# Replacements in an antibody Fv directed at a DUF4279 domain-containing protein from Methylobacterium

Target sequence: MASVDRSTATLRMLGNDLDPDEITRLLGTAPTGAARRGEQILSSLKRIHIAQTGRWALRVRELSPGNLDAQIREILARTTGDLAIWRGLSRRFECRVVCGLFLRTGNEGAAIAPDLLAMLGERRLHLDLDLYAANSPEDPDARDGTRH

Starting Fv (heavy chain H:, light chain L:, each numbered sequentially): VH: QVQLQQSDAELVKPGASVKISCKASGYSFTVSKIHWVKQKPEQGLEWIGYIVPFFDIIKYNEKFKGKATLTADKSSSTAYMQLNSLTSEDSAVYFCKMLEKHYWGQGTTLTVSS VL: DIVMTQSQKFMSTSLGNRVSVTCKASQNILILVAWFQQKPGQSPKTLIYSASTRHSGVPDRFTGSGSGTDFTLTINNVQSEDLAEYFCQQYDGNILTFGGGTKLEIK

Predicted starting complex, target first:
Amino acid sequence: MASVDRSTATLRMLGNDLDPDEITRLLGTAPTGAARRGEQILSSLKRIHIAQTGRWALRVRELSPGNLDAQIREILARTTGDLAIWRGLSRRFECRVVCGLFLRTGNEGAAIAPDLLAMLGERRLHLDLDLYAANSPEDPDARDGTRH
Amino acid sequence: QVQLQQSDAELVKPGASVKISCKASGYSFTVSKIHWVKQKPEQGLEWIGYIVPFFDIIKYNEKFKGKATLTADKSSSTAYMQLNSLTSEDSAVYFCKMLEKHYWGQGTTLTVSS
Amino acid sequence: DIVMTQSQKFMSTSLGNRVSVTCKASQNILILVAWFQQKPGQSPKTLIYSASTRHSGVPDRFTGSGSGTDFTLTINNVQSEDLAEYFCQQYDGNILTFGGGTKLEIK
């Protein structure tokens, strides 16, 4: 199976009481995007929005050709391995790895190794797959994990 | 289950360099942070730095920049620490630690003697 | 740098007693602390991580507590094999700093 044309991966946490500084400390890495609920934020379209919930997001570099497995491994390598921390966060917040898969043709895919699936599961991380057919319009906010 | 196997003790002369190894098994080497720690007799432990082998993510304690160089070989699941321009102050036991599962290597004793 | 202070350098106790080893961080480190045991000539052995989570294979007589700046390792029903030095270790921001250690003696 051929690799997808492009792939993206974003670790995203959402919750009304989310404190991005606490999440940064617990995970051991700075986010690429974050907001407290009620915070004014500048969108990618240079508009000001009010954050509807607290958010912490770590987006790794987009890959072309796609390699979702490597992108998720980078997220895990940059964040804590302490499963007690992950379980605590998953009980308090919605924790997901949001993945974009961009197809060029009709028979392309991505593989995720069994050890990586196990590491996602033990951290209680949902894996959200957002699939784009060739020439599909993209929602630019979906790439940052800012879309609800 | 997780095991960190370090290289054997070293006896070296001042001014030399040494390379200490730490071979990991039982957990994914590529996503692990391999930390290095110095322990001298009668003194506390000092953090040297860490490496994430899959990525070029390396962080040093400022005190050890220029003294230590961290590298890794992904194919052998082995992290390395090179110590340069050795003096008697570098005589210590050196440990690797895998932070993700909180396992320690057995230690490598370095003796710098003229 | 985050300084970890173990104010008690030495503690002495009898078999079967309960002892507590304390550690104070110079700033709030949430729960990002581990405790390890080291016997002379041996490598460290992790007992507790994330302040209170027992490491694999560690007897339940070892417990950890605290958050923020004040942390405690409690050893219940002290056994002869517990003769060792005990260290706290913080790992906030993936930077490790260590307490000075507490040597436990069994009289």
């Amino acid at each position: 199976m051929a690799s997808v044309d492009r792939s993206t991966a974003t670790l995203r946490m959402l919750g009304n009481d989310l404190d991005p500084d606490e999440i940064t400390r617990l995970l051991g890495t700075a986010p690429t995007g974050a907001a407290r609920r009620g915070e004014q934020i500048l969108s990618s379209l240079k508009r000001i929005h009010i954050a509807q919930t607290g958010r912490w997001a770590l987006r790794v570099r987009e890959l072309s050709p796609g390699n979702l497995d490597a992108q998720i491994r980078e997220i895990l390598a940059r964040t804590t391995g302490d499963l007690a921390i992950w379980r605590g966060l998953s009980r308090r917040f919605e924790c997901r790895v949001v993945c974009g898969l961009f197809l060029r043709t009709g028979n392309e895919g991505a593989a995720i190794a069994p050890d990586l699936l196990a590491m996602l599961g033990e951290r209680r991380l949902h894996l959200d797959l957002d699939l784009y057919a060739a020439n599909s319009p993209e929602d630019p906010d979906a790439r940052d994990g800012t879309r609800h | 289950q997780v095991q960190l196997q370090q290289s054997d003790a070293e006896l070296v002369k001042p001014g030399a360099s040494v390379k200490i190894s730490c071979k990991a098994s039982g957990y994914s080497f590529t996503v692990s942070k391999i930390h290095w720690v110095k322990q001298k007799p009668e003194q506390g432990l000092e953090w040297i730095g860490y490496i994430v082998p899959f990525f070029d993510i390396i962080k040093y304690n400022e005190k050890f920049k220029g003294k230590a160089t961290l590298t890794a070989d992904k194919s052998s699941s082995t992290a390395y620490m090179q110590l340069n321009s050795l003096t008697s102050e570098d005589s210590a036991v050196y440990f690797c630690k895998m932070l993700e599962k909180h396992y320690w290597g057995q230690g490598t004793t370095l003796t710098v003697s003229s | 740098d985050i300084v970890m202070t173990q104010s008690q350098k030495f503690m002495s106790t009898s078999l079967g007693n309960r002892v507590s080893v304390t550690c104070k961080a110079s700033q709030n480190i949430l729960i990002l602390v581990a405790w390890f045991q080291q016997k002379p000539g041996q490598s460290p052995k992790t007992l507790i991580y994330s302040a209170s989570t027992r490491h694999s294979g560690v007897p339940d007589r070892f417990t950890g507590s605290g958050s923020g700046t004040d942390f405690t390792l409690t050893i219940n029903n002290v056994q002869s094999e517990d003769l060792a030095e005990y260290f706290c270790q913080q790992y906030d921001g993936n930077i490790l700093t260590f307490g000075g250690g507490t040597k436990l003696e069994i009289k």

All structures and binding effects described here came from prediction, and none was measured in the laboratory.

## H:Leu99Glu

H:Leu99, in CDR-H3, had no stable contact with the target. Following its replacement by glutamate, predicted binding was enhanced, and the variant became the incumbent, the design on which further replacements were made. H:Glu99 only grazed target Thr80 and Gly81. A carboxylate may suit the exposed backbone of this loop better than leucine, although such light contact left the gain largely unexplained.

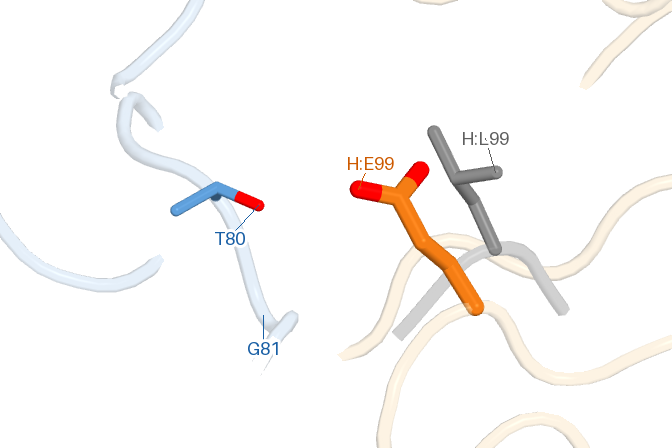
H:Leu99Glu beside target Thr80 and Gly81, with the old side chain in gray, the new one in orange and target residues in blue. Throughout, dashed lines are the polar contacts of just the one model drawn; some don't hold up in repeat predictions, and the text doesn't count them.

## H:Ser32Val

H:Ser32, in CDR-H1, did not engage the target. With valine there, the Fv was predicted to bind about as before, and the incumbent was retained. The valine also made no steady contact, while L:Tyr49 lost its packing against target Ala84, apparently at little cost.

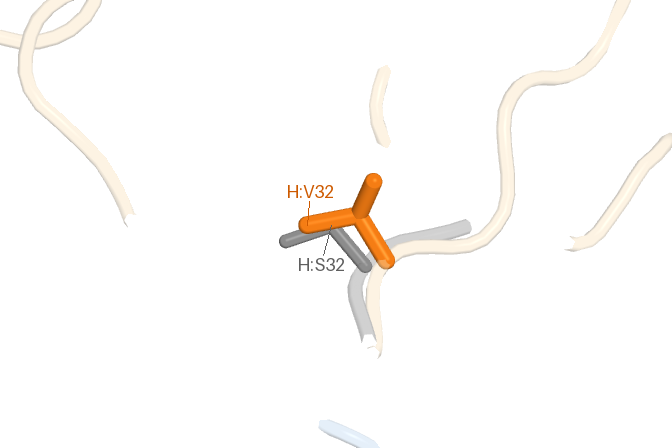
H:Ser32Val, with no target residue near enough to be drawn.

## H:Phe55Ser

H:Phe55, in CDR-H2, lay against target Arg73, Glu74 and Ala77. Changing it to serine left the modelled hold neither appreciably tighter nor looser, so the incumbent stood. The serine barely reached Ala77, and H:Lys33 lost its hydrogen bond to the backbone of target Thr79. Neighbouring H:Phe54 gained packing against Glu74, which may have compensated.

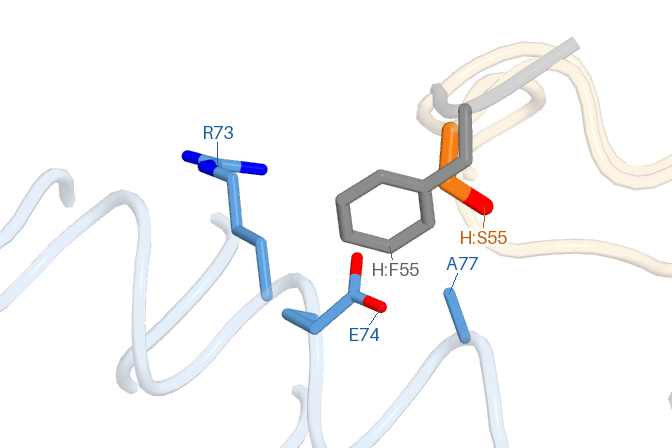
H:Phe55Ser with target Arg73, Glu74 and Ala77.

## L:His55Asn

L:His55, in CDR-L2, had no persistent target contact. The model estimated that asparagine boosted binding, and this replacement was carried forward. L:Asn55 likewise stayed clear of the target, so the contacts offered no explanation.

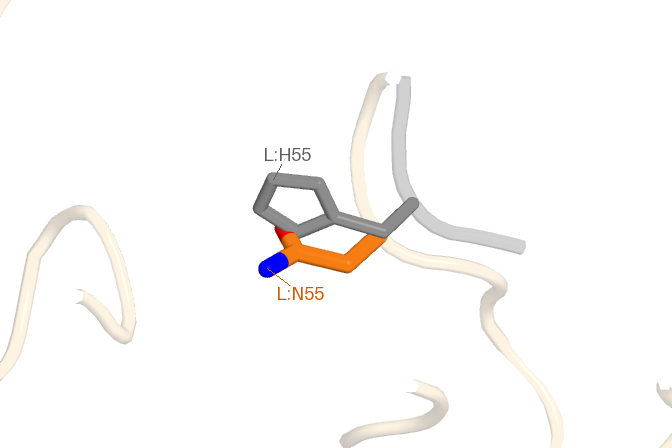
L:His55Asn, with no target residue within drawing range.

## H:Tyr27His and H:Val31His

In CDR-H1, H:Tyr27 rested on target Asp115 and Met119, and H:Val31 on target Arg73, Ala77 and Met119. Introduced together, the histidines severely compromised predicted affinity and were discarded. H:His27 made no steady contact, and H:His31 merely brushed Ala77. The polar rings probably fitted this helical surface poorly, but their separate effects were unresolved.

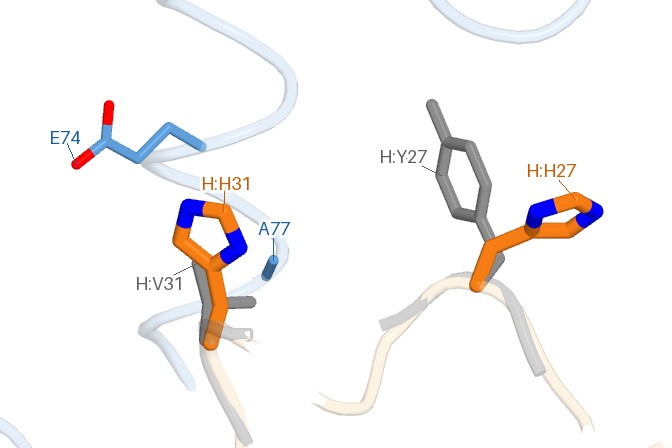
H:Val31His and H:Tyr27His with target Glu74 and Ala77, the old binder superimposed on the new pose.

## H:Ser28Asn and L:Leu96Trp

Neither H:Ser28 in CDR-H1 nor L:Leu96 in CDR-L3 steadily touched the target in the incumbent. The computed binding outlook with asparagine and tryptophan was positive, and both were adopted.

Neither new residue made stable contact, but the interface shifted elsewhere. H:Ile57 gained packing against target Arg78, as did L:Leu32 against target Leu26. L:Gly93 formed a backbone-to-backbone hydrogen bond with target Arg25, while L:Asn94 lost its bond to the backbone of target Gly28. The benefit was presumably indirect and could not be assigned to either replacement.

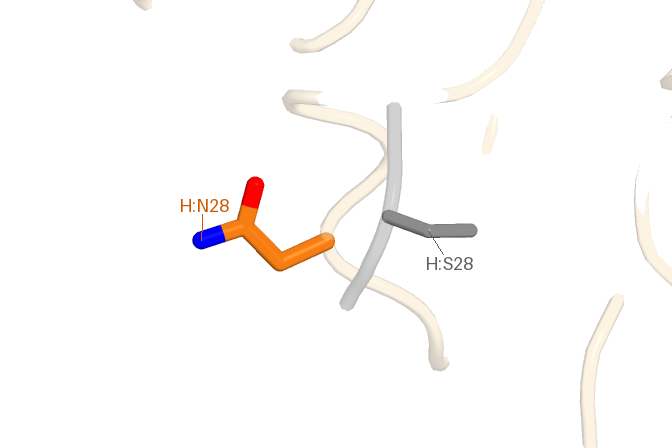
H:Ser28Asn, with the old binder superimposed on the new pose and no target residue close enough to show.

## H:Val52Phe

H:Val52, in CDR-H2, lightly touched target Ala77. Following replacement by phenylalanine, predicted binding was greatly reduced, and the variant was dropped. The ring packed against Ala77, and H:Phe54 gained contact with target Arg73. However, H:Thr30 lost its hydrogen bond to Arg73, and H:Val31 lost its packing against Arg73 and target Leu76. The added bulk seemed to displace CDR-H1 from the helix.

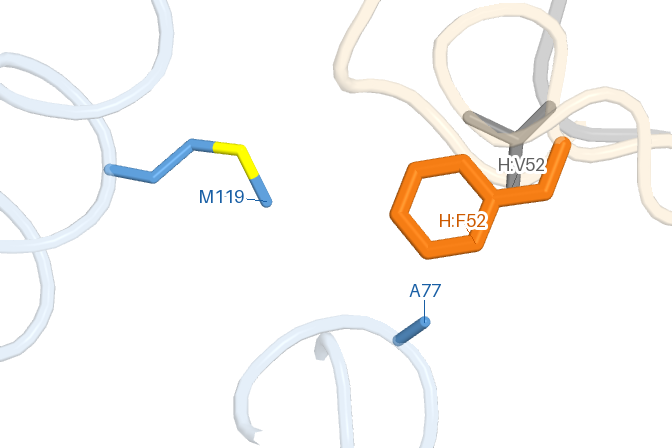
H:Val52Phe with target Ala77 and Met119, the old binder superimposed on the new pose.

## H:Val31Ser

H:Val31 nestled among target Arg73, Leu76, Ala77 and Met119. Carrying serine there, the Fv was predicted to bind far less readily, and valine was retained. The serine only skimmed Arg73 and Met119. The hydrogen bond from H:Thr30 to Arg73 disappeared, as did the packing of H:Ile57 against target Arg78 and L:Asp92 against target Arg25. Together with the earlier histidine variant, this suggested that the patch needed a compact, nonpolar side chain.

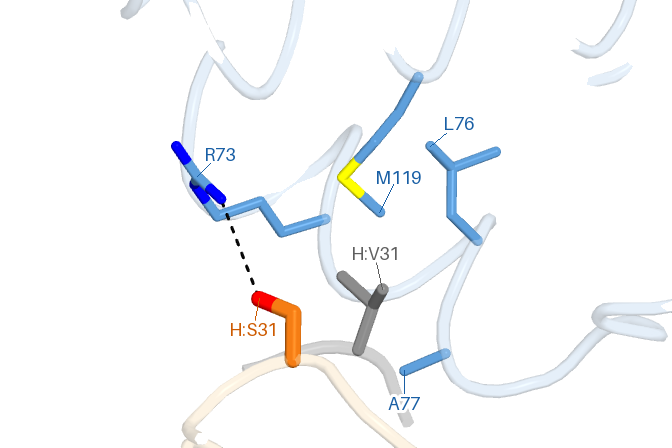
H:Val31Ser with target Arg73, Leu76, Ala77 and Met119.

## H:Ile57Thr, L:Asn28His and L:Leu30Arg

H:Ile57, in CDR-H2, leaned on target Arg78. In CDR-L1, L:Asn28 made a backbone hydrogen bond to target Arg25, and L:Leu30 covered Arg25 and target Leu26. The combined change made the predicted hold much looser and was rejected. No reliable pose emerged, so new contacts could not be read. Arginine at L:30 might have repelled Arg25 and sacrificed nonpolar packing, but no replacement was isolated.

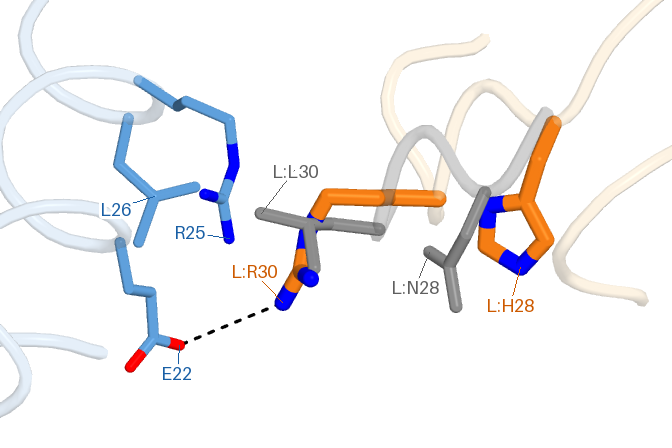
L:Leu30Arg and L:Asn28His with target Glu22, Arg25 and Leu26.

## H:Thr30Tyr and H:Glu99Leu

H:Thr30 was hydrogen-bonded to target Arg73, and H:Glu99 by now to the backbone of target Gly81. The model estimated that tyrosine at H:30, with leucine restored at H:99, sharply diminished binding, and the incumbent was kept.

The tyrosine found no steady partner, and the leucine scarcely touched target Thr80 and Gly81. H:Ile57 lost contact with target Arg78, while Arg25 of the target lost its packing with L:Asp92 and its backbone bond with L:Gly93. The result agreed with the earlier preference for glutamate, whose carboxylate can accept a backbone hydrogen bond, although the tyrosine may also have contributed.

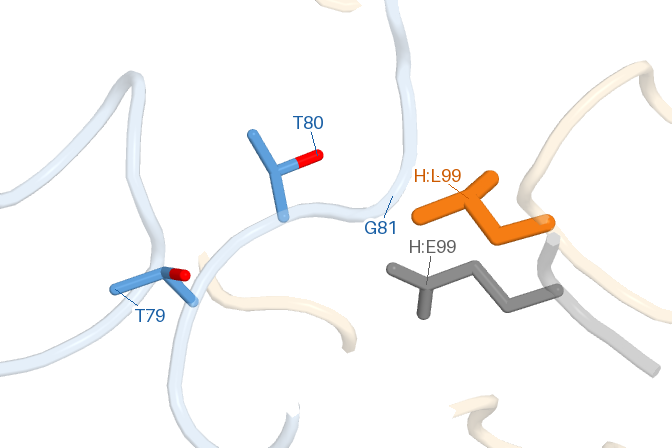
H:Glu99Leu with target Thr79, Thr80 and Gly81.

## H:Phe54Tyr, H:Lys101Gly and L:Gly93Leu

H:Phe54 had no stable contact, H:Lys101 in CDR-H3 formed a salt bridge with target Glu122, and L:Gly93 in CDR-L3 bonded backbone to backbone with target Arg25. Introduced together, the replacements improved predicted affinity, and this variant became the incumbent.

Neither H:Tyr54 nor H:Gly101 engaged the target, so the salt bridge was gone. L:Leu93 preserved the backbone bond and added packing against target Thr24 and Arg25. This was a plausible source of the gain, though it was not tested alone.

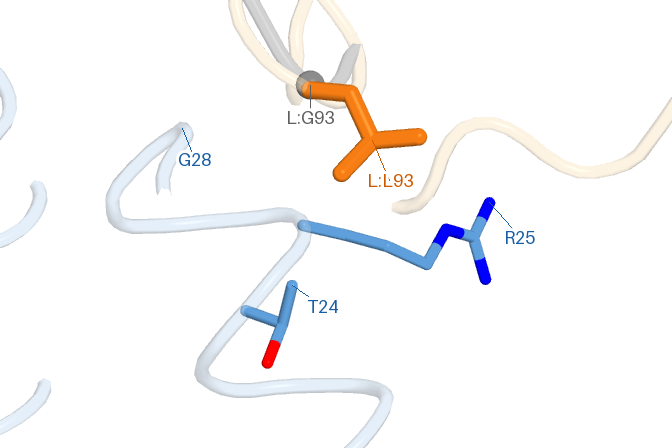
L:Gly93Leu with target Thr24, Arg25 and Gly28.

## H:Glu100Val, L:Asn28Ser and L:Tyr91Pro

H:Glu100 sat against target Gly81, L:Asn28 made its backbone bond to target Arg25, and L:Tyr91 in CDR-L3 was hydrogen-bonded to target Asp82. The computed outlook for the combination was strongly negative, and it was not adopted.

H:Val100 and L:Ser28 preserved their predecessors' contacts, whereas L:Pro91 made none. The bond from H:Thr30 to target Arg73 and the backbone bond from L:Leu93 to Arg25 also vanished. Proline, which lacks a hydroxyl and constrains the backbone, was the likeliest cause, but remained unproven.

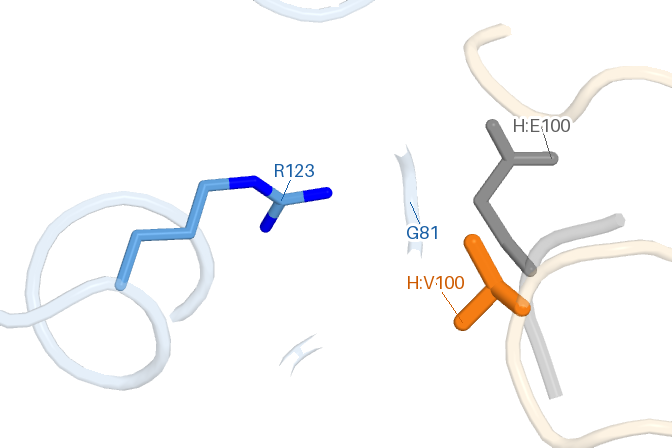
H:Glu100Val with target Gly81 and Arg123.

## L:Tyr49Ser

The framework residue L:Tyr49 lay across target Asp82 and Ala84. Following replacement by serine, predicted binding was essentially unaltered, and the incumbent remained. The serine only grazed Asp82, suggesting that the ring's packing contributed little.

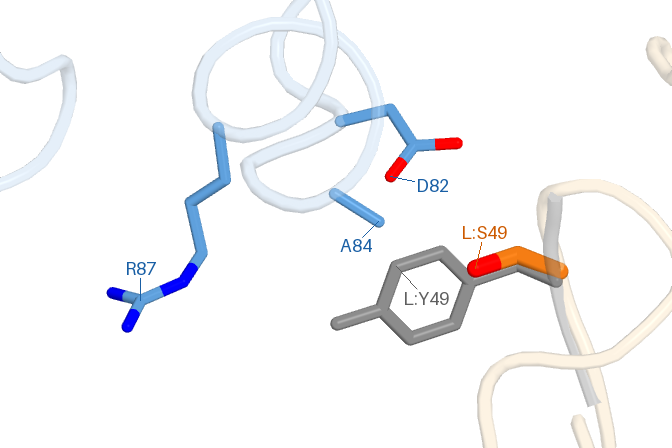
L:Tyr49Ser with target Asp82, Ala84 and Arg87.

## L:Leu93Gln

L:Leu93 packed against target Thr24 and Arg25 and shared a backbone bond with the latter. With glutamine there, the Fv was predicted to bind less readily, and leucine was kept. The glutamine held none of these contacts, and L:Asp92 lost its packing against Arg25, although L:Asn94 regained its bond to the backbone of target Gly28. Leucine probably suited the nonpolar portions of the threonine and arginine side chains better.

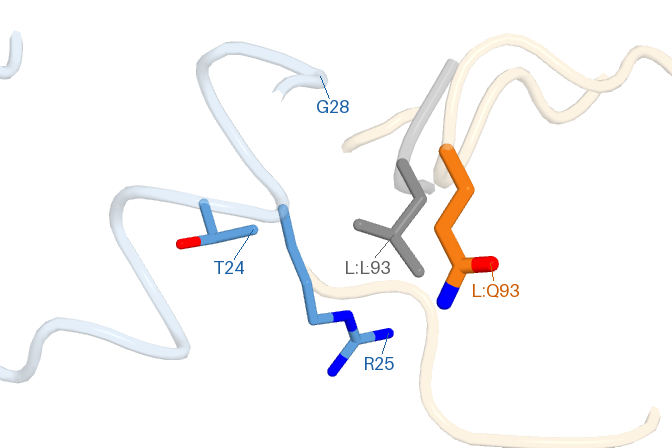
L:Leu93Gln with target Thr24, Arg25 and Gly28.

## Overall best design

Final Fv: VH: QVQLQQSDAELVKPGASVKISCKASGYNFTVSKIHWVKQKPEQGLEWIGYIVPYFDIIKYNEKFKGKATLTADKSSSTAYMQLNSLTSEDSAVYFCKMEEGHYWGQGTTLTVSS VL: DIVMTQSQKFMSTSLGNRVSVTCKASQNILILVAWFQQKPGQSPKTLIYSASTRNSGVPDRFTGSGSGTDFTLTINNVQSEDLAEYFCQQYDLNIWTFGGGTKLEIK

This design carried H:Ser28Asn, H:Phe54Tyr, H:Leu99Glu, H:Lys101Gly, L:His55Asn, L:Gly93Leu and L:Leu96Trp. It was predicted to bind far better than the starting Fv, and its interface was modelled with confidence.

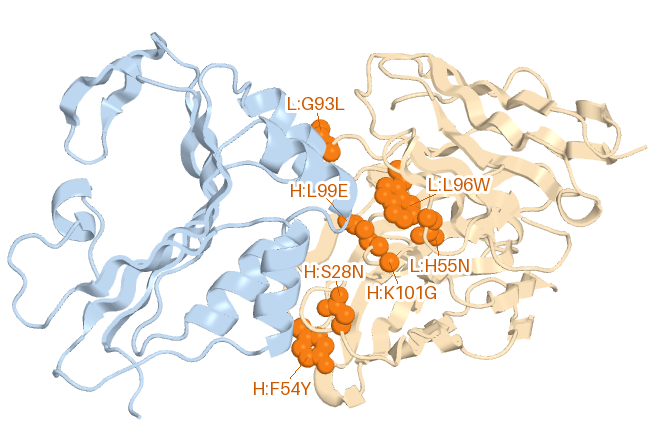
The final complex, with the target in pale blue, the binder in pale orange and side chains differing from the start as orange spheres.

## What the predictions favored

On the target surface formed by Arg73, Leu76, Ala77 and Met119, the predictions favored compact, nonpolar valine at H:31 and a small side chain at H:52. The hydrogen bond from H:Thr30 to Arg73 was lost in several disfavored variants.

Along the target loop from Thr79 to Asp82, they favored polar partners, most clearly glutamate at H:99 by the Gly81 backbone. The best design also kept H:Lys33 bonded to the target backbone, and L:Ser50 and L:Tyr91 bonded to Asp82. Around target Thr24 to Leu26, leucine was preferred to glutamine at L:93, alongside the retained packing of L:Leu30 and L:Leu32 and the salt bridge from L:Asp92 to Arg25.

The rings at H:55 and L:49 were individually dispensable. The predictions argued against serine at H:31 and phenylalanine at H:52. Histidines at H:27 and H:31, tyrosine at H:30, arginine at L:30 and proline at L:91 were also suspect, although each was tested only in combination.